# Nanobody mutations against an ascovirus GIY-YIG protein

The target was a GIY-YIG domain-containing protein from an unclassified Ascovirus.

Target sequence: MTKRKYTNSVYTKNIWCLYMIRMPCGSIYTGITSNVDKRFKQHCDGTGAKCLRSKTPLVKVYSSPCVYDHKTVARIEYEIKHRRNKSFKEKLIIDQPADLFGYIYPSLAKEEVEKKLILIKEIEDQSNNNTVSDT

Starting nanobody binder, numbered sequentially: QVQLVESGGGLVQAGGSLRLSCTASGYISAFQLLAWYRQAPGKERELVAAIISSGSTVYADSVKGRFTISRDNTKNTVSLQMDSLKPEDTAVYYCNADNLFSYDPAARQFWGQGTQVTVSS

The two are predicted to dock like this:
Amino acid sequence: MTKRKYTNSVYTKNIWCLYMIRMPCGSIYTGITSNVDKRFKQHCDGTGAKCLRSKTPLVKVYSSPCVYDHKTVARIEYEIKHRRNKSFKEKLIIDQPADLFGYIYPSLAKEEVEKKLILIKEIEDQSNNNTVSDT
Amino acid sequence: QVQLVESGGGLVQAGGSLRLSCTASGYISAFQLLAWYRQAPGKERELVAAIISSGSTVYADSVKGRFTISRDNTKNTVSLQMDSLKPEDTAVYYCNADNLFSYDPAARQFWGQGTQVTVSS
């Protein structure tokens, strides 16, 4: 039984997103946070990331929805920082994906989502093989 | 903060139609699996319809041909069109968003508060 764990306060705690900032030189900074407005202000005020200090103006060029747990968004951040080039990041900024996980891992996302839908259908088919009054 | 909000419920006569809508603070398109569930008094919550990001769907057999789930990423909504309603469809309907790849169970599924649908004879 899992439904009680999904109250609003539980769902919103420690929910993270990924964002990208363009520096005047054209470089792209990638970060993760649970509060993008606060973190962006820290960067602009010079109290955030060292590499962004004195590099005004900063422009927030991407922000994902804040729907991820920390481990998930940290995995995405690592992929972007260490395994994708600037061209990929520029395309991401143009595309503005709402489903960031599916954008970064399209094959994995497609396979796992379709497997889940098949499983849901199998569970529903088993329920319908029982008498109608039992559902 | 992710908050799911359902709308469109109400009282309708048998044979009528209703359209339910659900939003997630503008983030519906971020979720890979969206669904409608329902719970009638004295019964367990059951799946009504599900839709994934590719557009593929699953329906409970009891609603096939009568209900249509759809998502509109531009309006950031998931909807349930309910036609040919029967008294047996009377239930509280819940919107559900599933973040399948979350490691934290508390951040995996998000539920709305529910909207009442009542179908009178």

All structures and binding outcomes were predicted by computer, and none was measured.

## Step 1: Q109->N

The mutation Q109->N shortened a binder CDR3 residue that had no consistent contact with the target. The variant ranked worse than the starting design, which was kept. It could not be placed reliably on the target, and the contacts did not explain the decline.

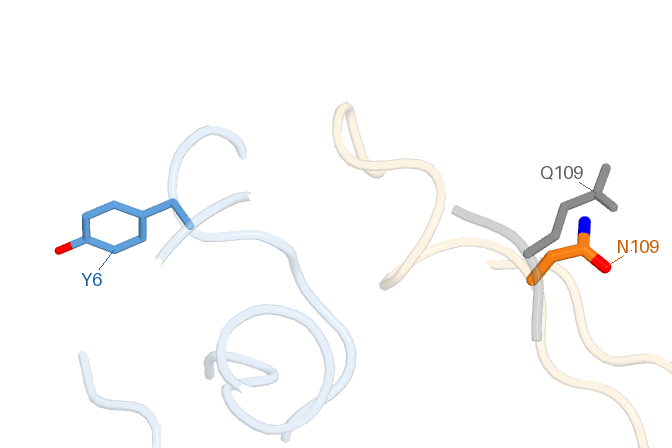
Q109->N with target Y6, showing the old side chain in gray, the new one in orange and the target residue in blue. Only one of the repeated predictions is pictured each time, with dashes for its possible hydrogen bonds; the description keeps to bonds found in a majority of the models.

## Step 2: D98->T

D98->T replaced a CDR3 aspartate that grazed target K116. The calculation disfavored the change, and it was dropped. Threonine still grazed K116, but the binder shifted, losing the hydrogen bonds from its Q32 and D61 to target D99 and N128, respectively. A negative charge near the lysine may have helped to orient it.

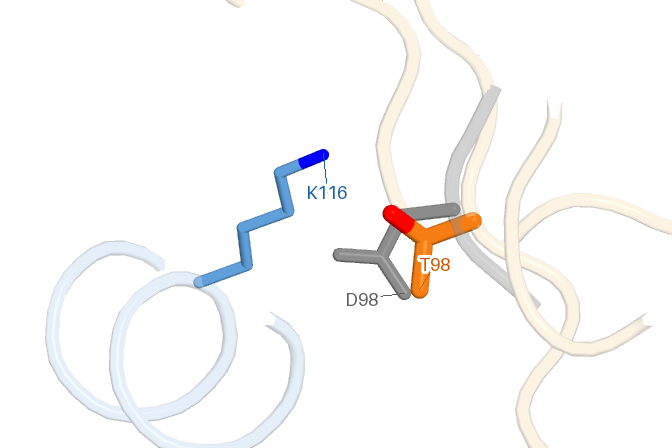
D98->T with target K116, the old binder superimposed on the new pose.

## Step 3: F31->Y and V58->I

F31->Y added a hydroxyl to a CDR1 ring resting on target V67, and V58->I enlarged a CDR2 residue lying against target L117. The pair ranked far lower than the starting design and was discarded. No dependable pose emerged. Either site may have lacked room for a larger side chain.

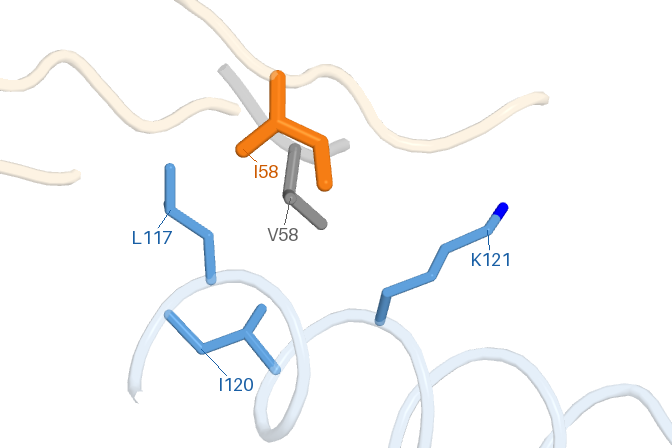
V58->I with target L117, I120 and K121.

## Step 4: Y27->P, S56->F and A106->T

This step combined Y27->P, S56->F and A106->T. Binder Y27 had packed against target P65 and V67, binder S56 had brushed target L117, and binder A106 had no stable partner. The modelled interaction got weaker, so the starting design stayed. The variant's placement was uncertain. Proline may have cost CDR1 its aromatic packing or altered its backbone, although its effect was not isolated.

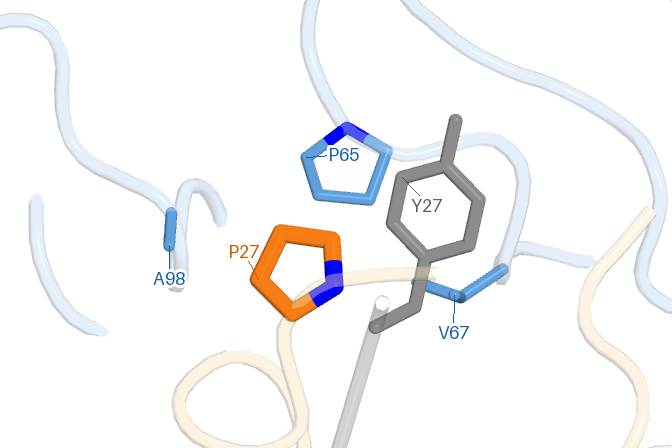
Y27->P with target P65, V67 and A98.

## Step 5: Y27->Q, I52->R and Q109->R

Y27->Q replaced the ring on target P65 and V67, I52->R replaced a CDR2 contact with target V113 and L117, and Q109->R changed a residue without a lasting contact. Together they were predicted to be severely damaging and were rejected. The model found no convincing pose, plausibly because polar or charged groups were poor partners for those nonpolar surfaces.

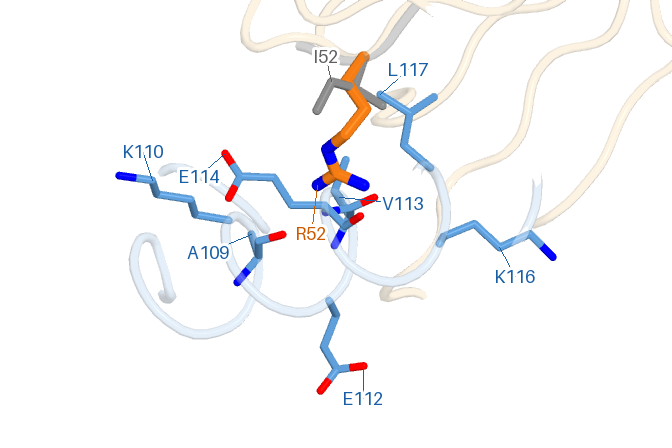
I52->R, overlaid on the earlier design's pose, with target residues including V113, E114, K116 and L117.

## Step 6: F31->G and D98->N

F31->G removed the side chain touching target V67, while D98->N neutralized the aspartate near target K116. The starting design remained in place, as the variant ranked far worse. Its binding geometry was unresolved. Lost packing, a more flexible CDR1 and the missing charge could each have contributed.

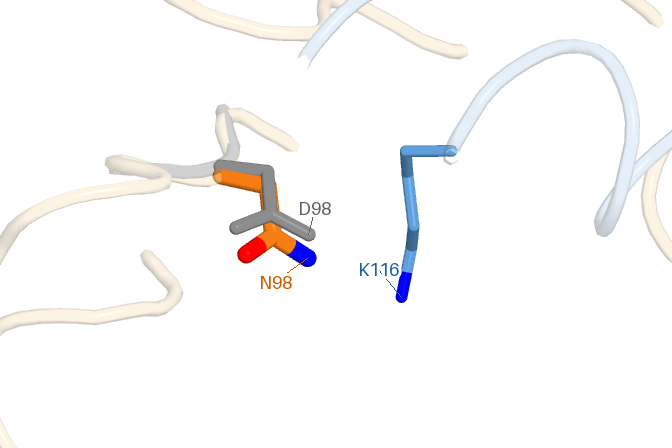
D98->N, overlaid on the earlier design's pose, with target K116.

## Step 7: A30->F

A30->F put an aromatic ring in CDR1, where alanine had contacted target P65 and V67. The variant ranked higher and became the best design so far.

Binder F30 packed against target P65 and A98, and the pose shifted. Binder S54 and S56 gained hydrogen bonds to target E114, and binder L47 reached target E124. Binder Y27, L33 and D61 lost their respective contacts with target P65, K116 and N128. The ring probably covered the nonpolar loop surface more fully than a methyl group could, though the repositioning may also have mattered.

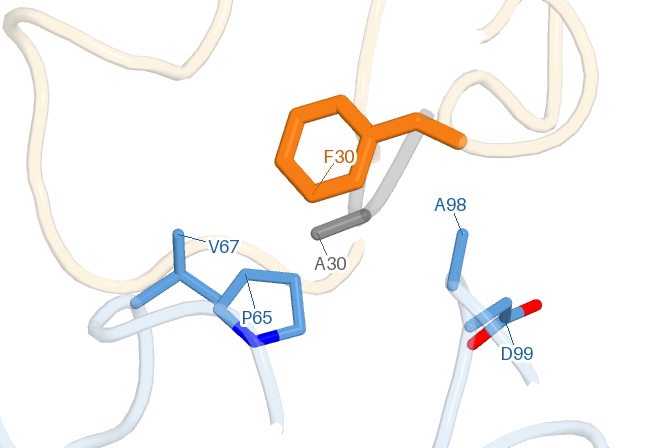
A30->F with target P65, V67, A98 and D99.

## Step 8: Y59->M and R108->K

Y59->M altered a CDR2 residue in marginal contact with target K121, and R108->K exchanged one positive side chain for another near target K116. The calculation strongly disfavored the pair relative to the A30->F design, which was retained. No reliable pose was obtained, and the sparse original contacts did not account for so large a drop.

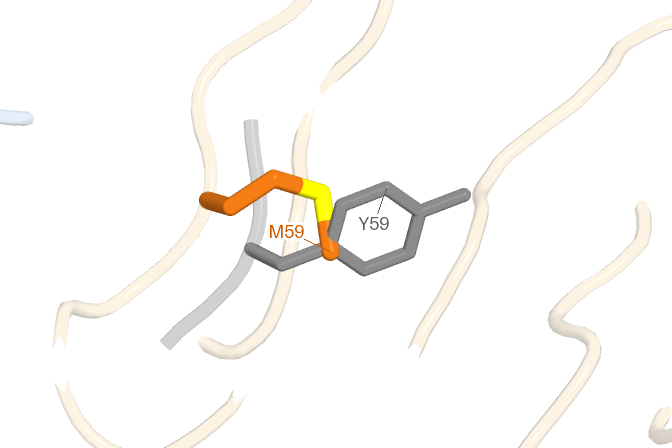
Y59->M, with no target residue near enough to be drawn.

## Step 9: L33->F and S56->I

L33->F enlarged a CDR1 residue packed against target I120, and S56->I replaced a serine hydrogen-bonded to target E114. The modelled interaction became much weaker, and neither mutation was kept. The binder could not be positioned with confidence. Crowding by the ring and loss of the serine hydroxyl were both plausible causes.

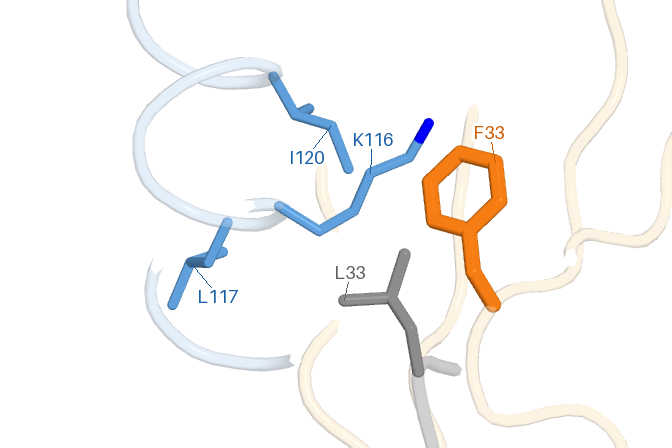
L33->F with target K116, L117 and I120.

## Step 10: Q32->R and V58->M

Q32->R changed a CDR1 glutamine that hydrogen-bonded to target D99 and touched target V113. V58->M lengthened a residue lying on target L117 and K121. This variant ranked far below the best design so far and was set aside. It had no well-defined pose. Although arginine can pair with aspartate, either longer side chain may have fitted poorly.

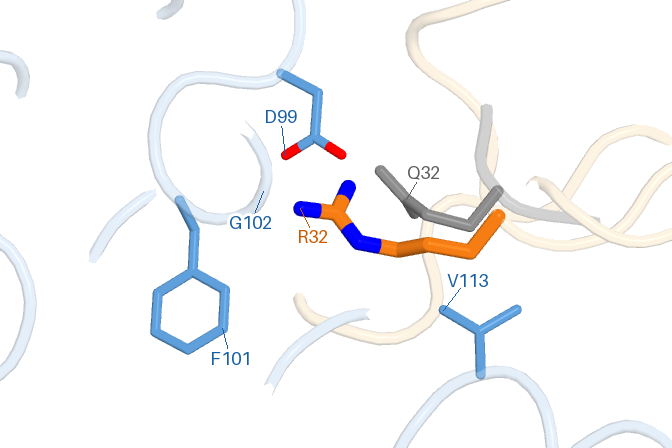
Q32->R, overlaid on the earlier design's pose, with target D99, F101, G102 and V113.

## Step 11: I52->K

I52->K introduced a charge where isoleucine had packed against V113, E114 and L117 of a target helix. This single mutation was predicted to be highly damaging and was not adopted. No trustworthy pose remained, despite the possibility of pairing with E114. The largely nonpolar patch appeared to need a compact hydrophobic partner, consistent with the arginine variant in step 5.

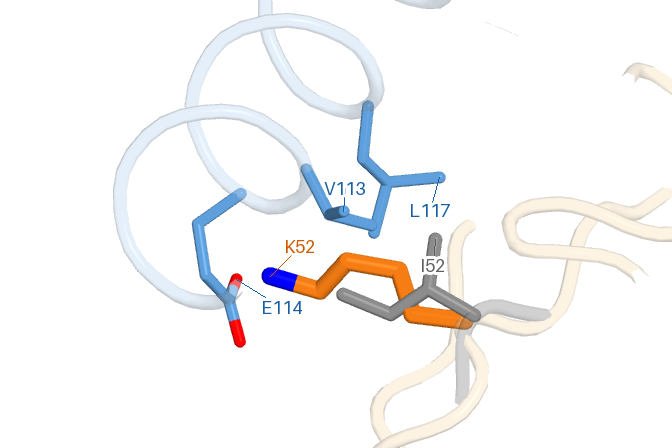
I52->K, overlaid on the earlier design's pose, with target V113, E114 and L117.

## Step 12: D98->E and L100->I

D98->E lengthened a CDR3 aspartate that by now had no persistent target contact, and L100->I reshaped a residue packed on target V113 and K116. The pair ranked far better and joined A30->F in the best design so far.

Binder E98 formed a salt bridge with target K116, while binder I100 kept the leucine's partners. Binder L33 regained its packing on K116. Binder S54 and S56 lost their hydrogen bonds to target E114, and binder S102 loosened from target V67. The extra methylene of glutamate probably brought the carboxylate within reach of the lysine, but the two mutations were not assessed separately.

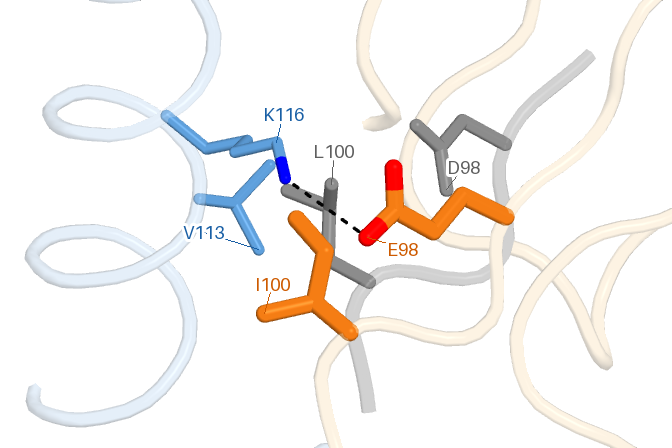
D98->E and L100->I with target V113 and K116.

## Step 13: S102->K and Y103->I

S102->K and Y103->I changed neighbors in CDR3. The serine had skimmed target V67, while the tyrosine had packed on target I15, Y68 and D69 and shared a backbone hydrogen bond with V67. The variant ranked much lower, leaving the step 12 design in place.

Binder K102 only brushed target D69. Binder I103 touched target V67 and Y68 but lacked the backbone bond and the packing on I15 and D69. The loop seemed to have slipped, through either mutation or their combination.

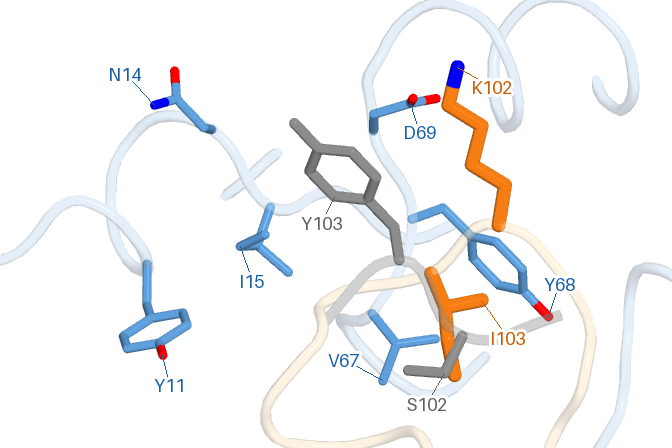
S102->K and Y103->I with target Y11, N14, I15, V67, Y68 and D69.

## Step 14: I52->W, S54->Y and N99->V

I52->W enlarged the residue on target V113, E114 and L117. S54->Y replaced a light contact with target K110 and E114, and N99->V another with target V67. The set was heavily disfavored by the calculation and was discarded. The model settled on no clear pose. Bulky rings may have crowded CDR2 against the helix, though N99->V could also have contributed.

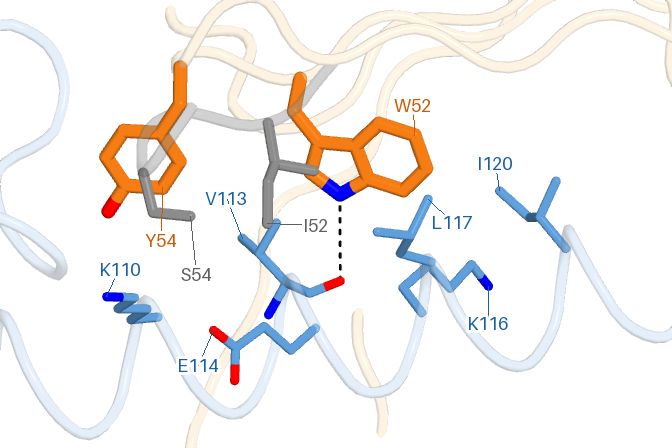
I52->W and S54->Y with target residues including K110, V113, E114 and L117.

## Step 15: S54->A, Y103->I and D104->H

S54->A trimmed the serine beside target K110 and E114, Y103->I replaced the ring on target I15, Y68 and D69, and D104->H changed a residue touching target I15. The modelled interaction got stronger than in the step 12 design, and all three were kept.

Binder A54 packed on target K110, and binder H104 on target I15 and V67. Binder I103 preserved the tyrosine's contacts, including the backbone bond. Binder S102 regained its packing on target V67, although binder R108 approached the like-charged target K116. Closer packing may have explained the gain, but no single mutation could be credited. The contrast with step 13 suggested that the fit of Y103->I depended on its neighbors.

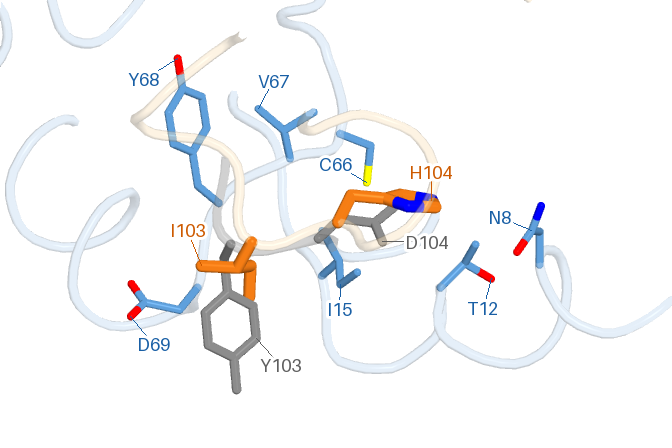
Y103->I and D104->H with target residues including I15, V67, Y68 and D69.

## The final design and the target's preferences

The best design overall carried A30->F, S54->A, D98->E, L100->I, Y103->I and D104->H. It ranked far higher than the start and had a confidently predicted interface.

Final sequence: QVQLVESGGGLVQAGGSLRLSCTASGYISFFQLLAWYRQAPGKERELVAAIISAGSTVYADSVKGRFTISRDNTKNTVSLQMDSLKPEDTAVYYCNAENIFSIHPAARQFWGQGTQVTVSS

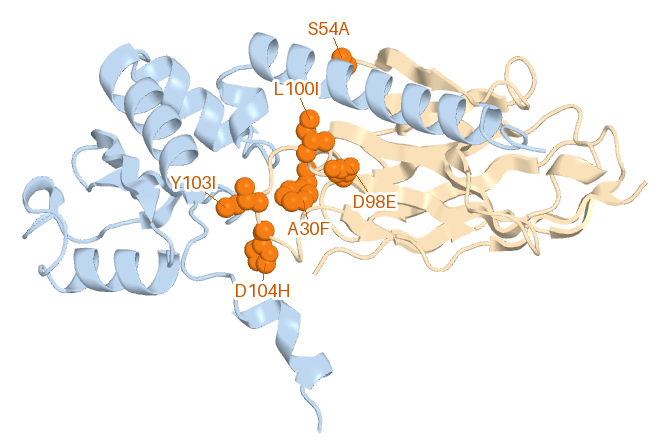
The final complex, with the target pale blue, the binder pale orange and side chains that differ from the start as orange spheres.

Along the target helix, the predictions favored aliphatic binder residues (L33, L47, I52, V58 and I100) over target V113, L117, I120 and the adjacent lysines, with binder F101 against target F101 and A109. Polar pairs accompanied this packing: binder E98 and D61 formed salt bridges with target K116 and K121, respectively, and binder Q32 hydrogen-bonded to target D99.

On the target loops, the predictions favored an aromatic residue at binder position 30, against target P65. They also favored a CDR3 that packed on target I15 and kept the backbone bond from binder position 103 to target V67, which either tyrosine or isoleucine could supply.

The calculation disfavored lysine at binder position 52, threonine at 98 and, for unclear reasons, asparagine at 109. Combined mutations argued less directly against replacing binder Y27 or F31, or enlarging binder positions 32, 33, 52, 56, 58 and 102.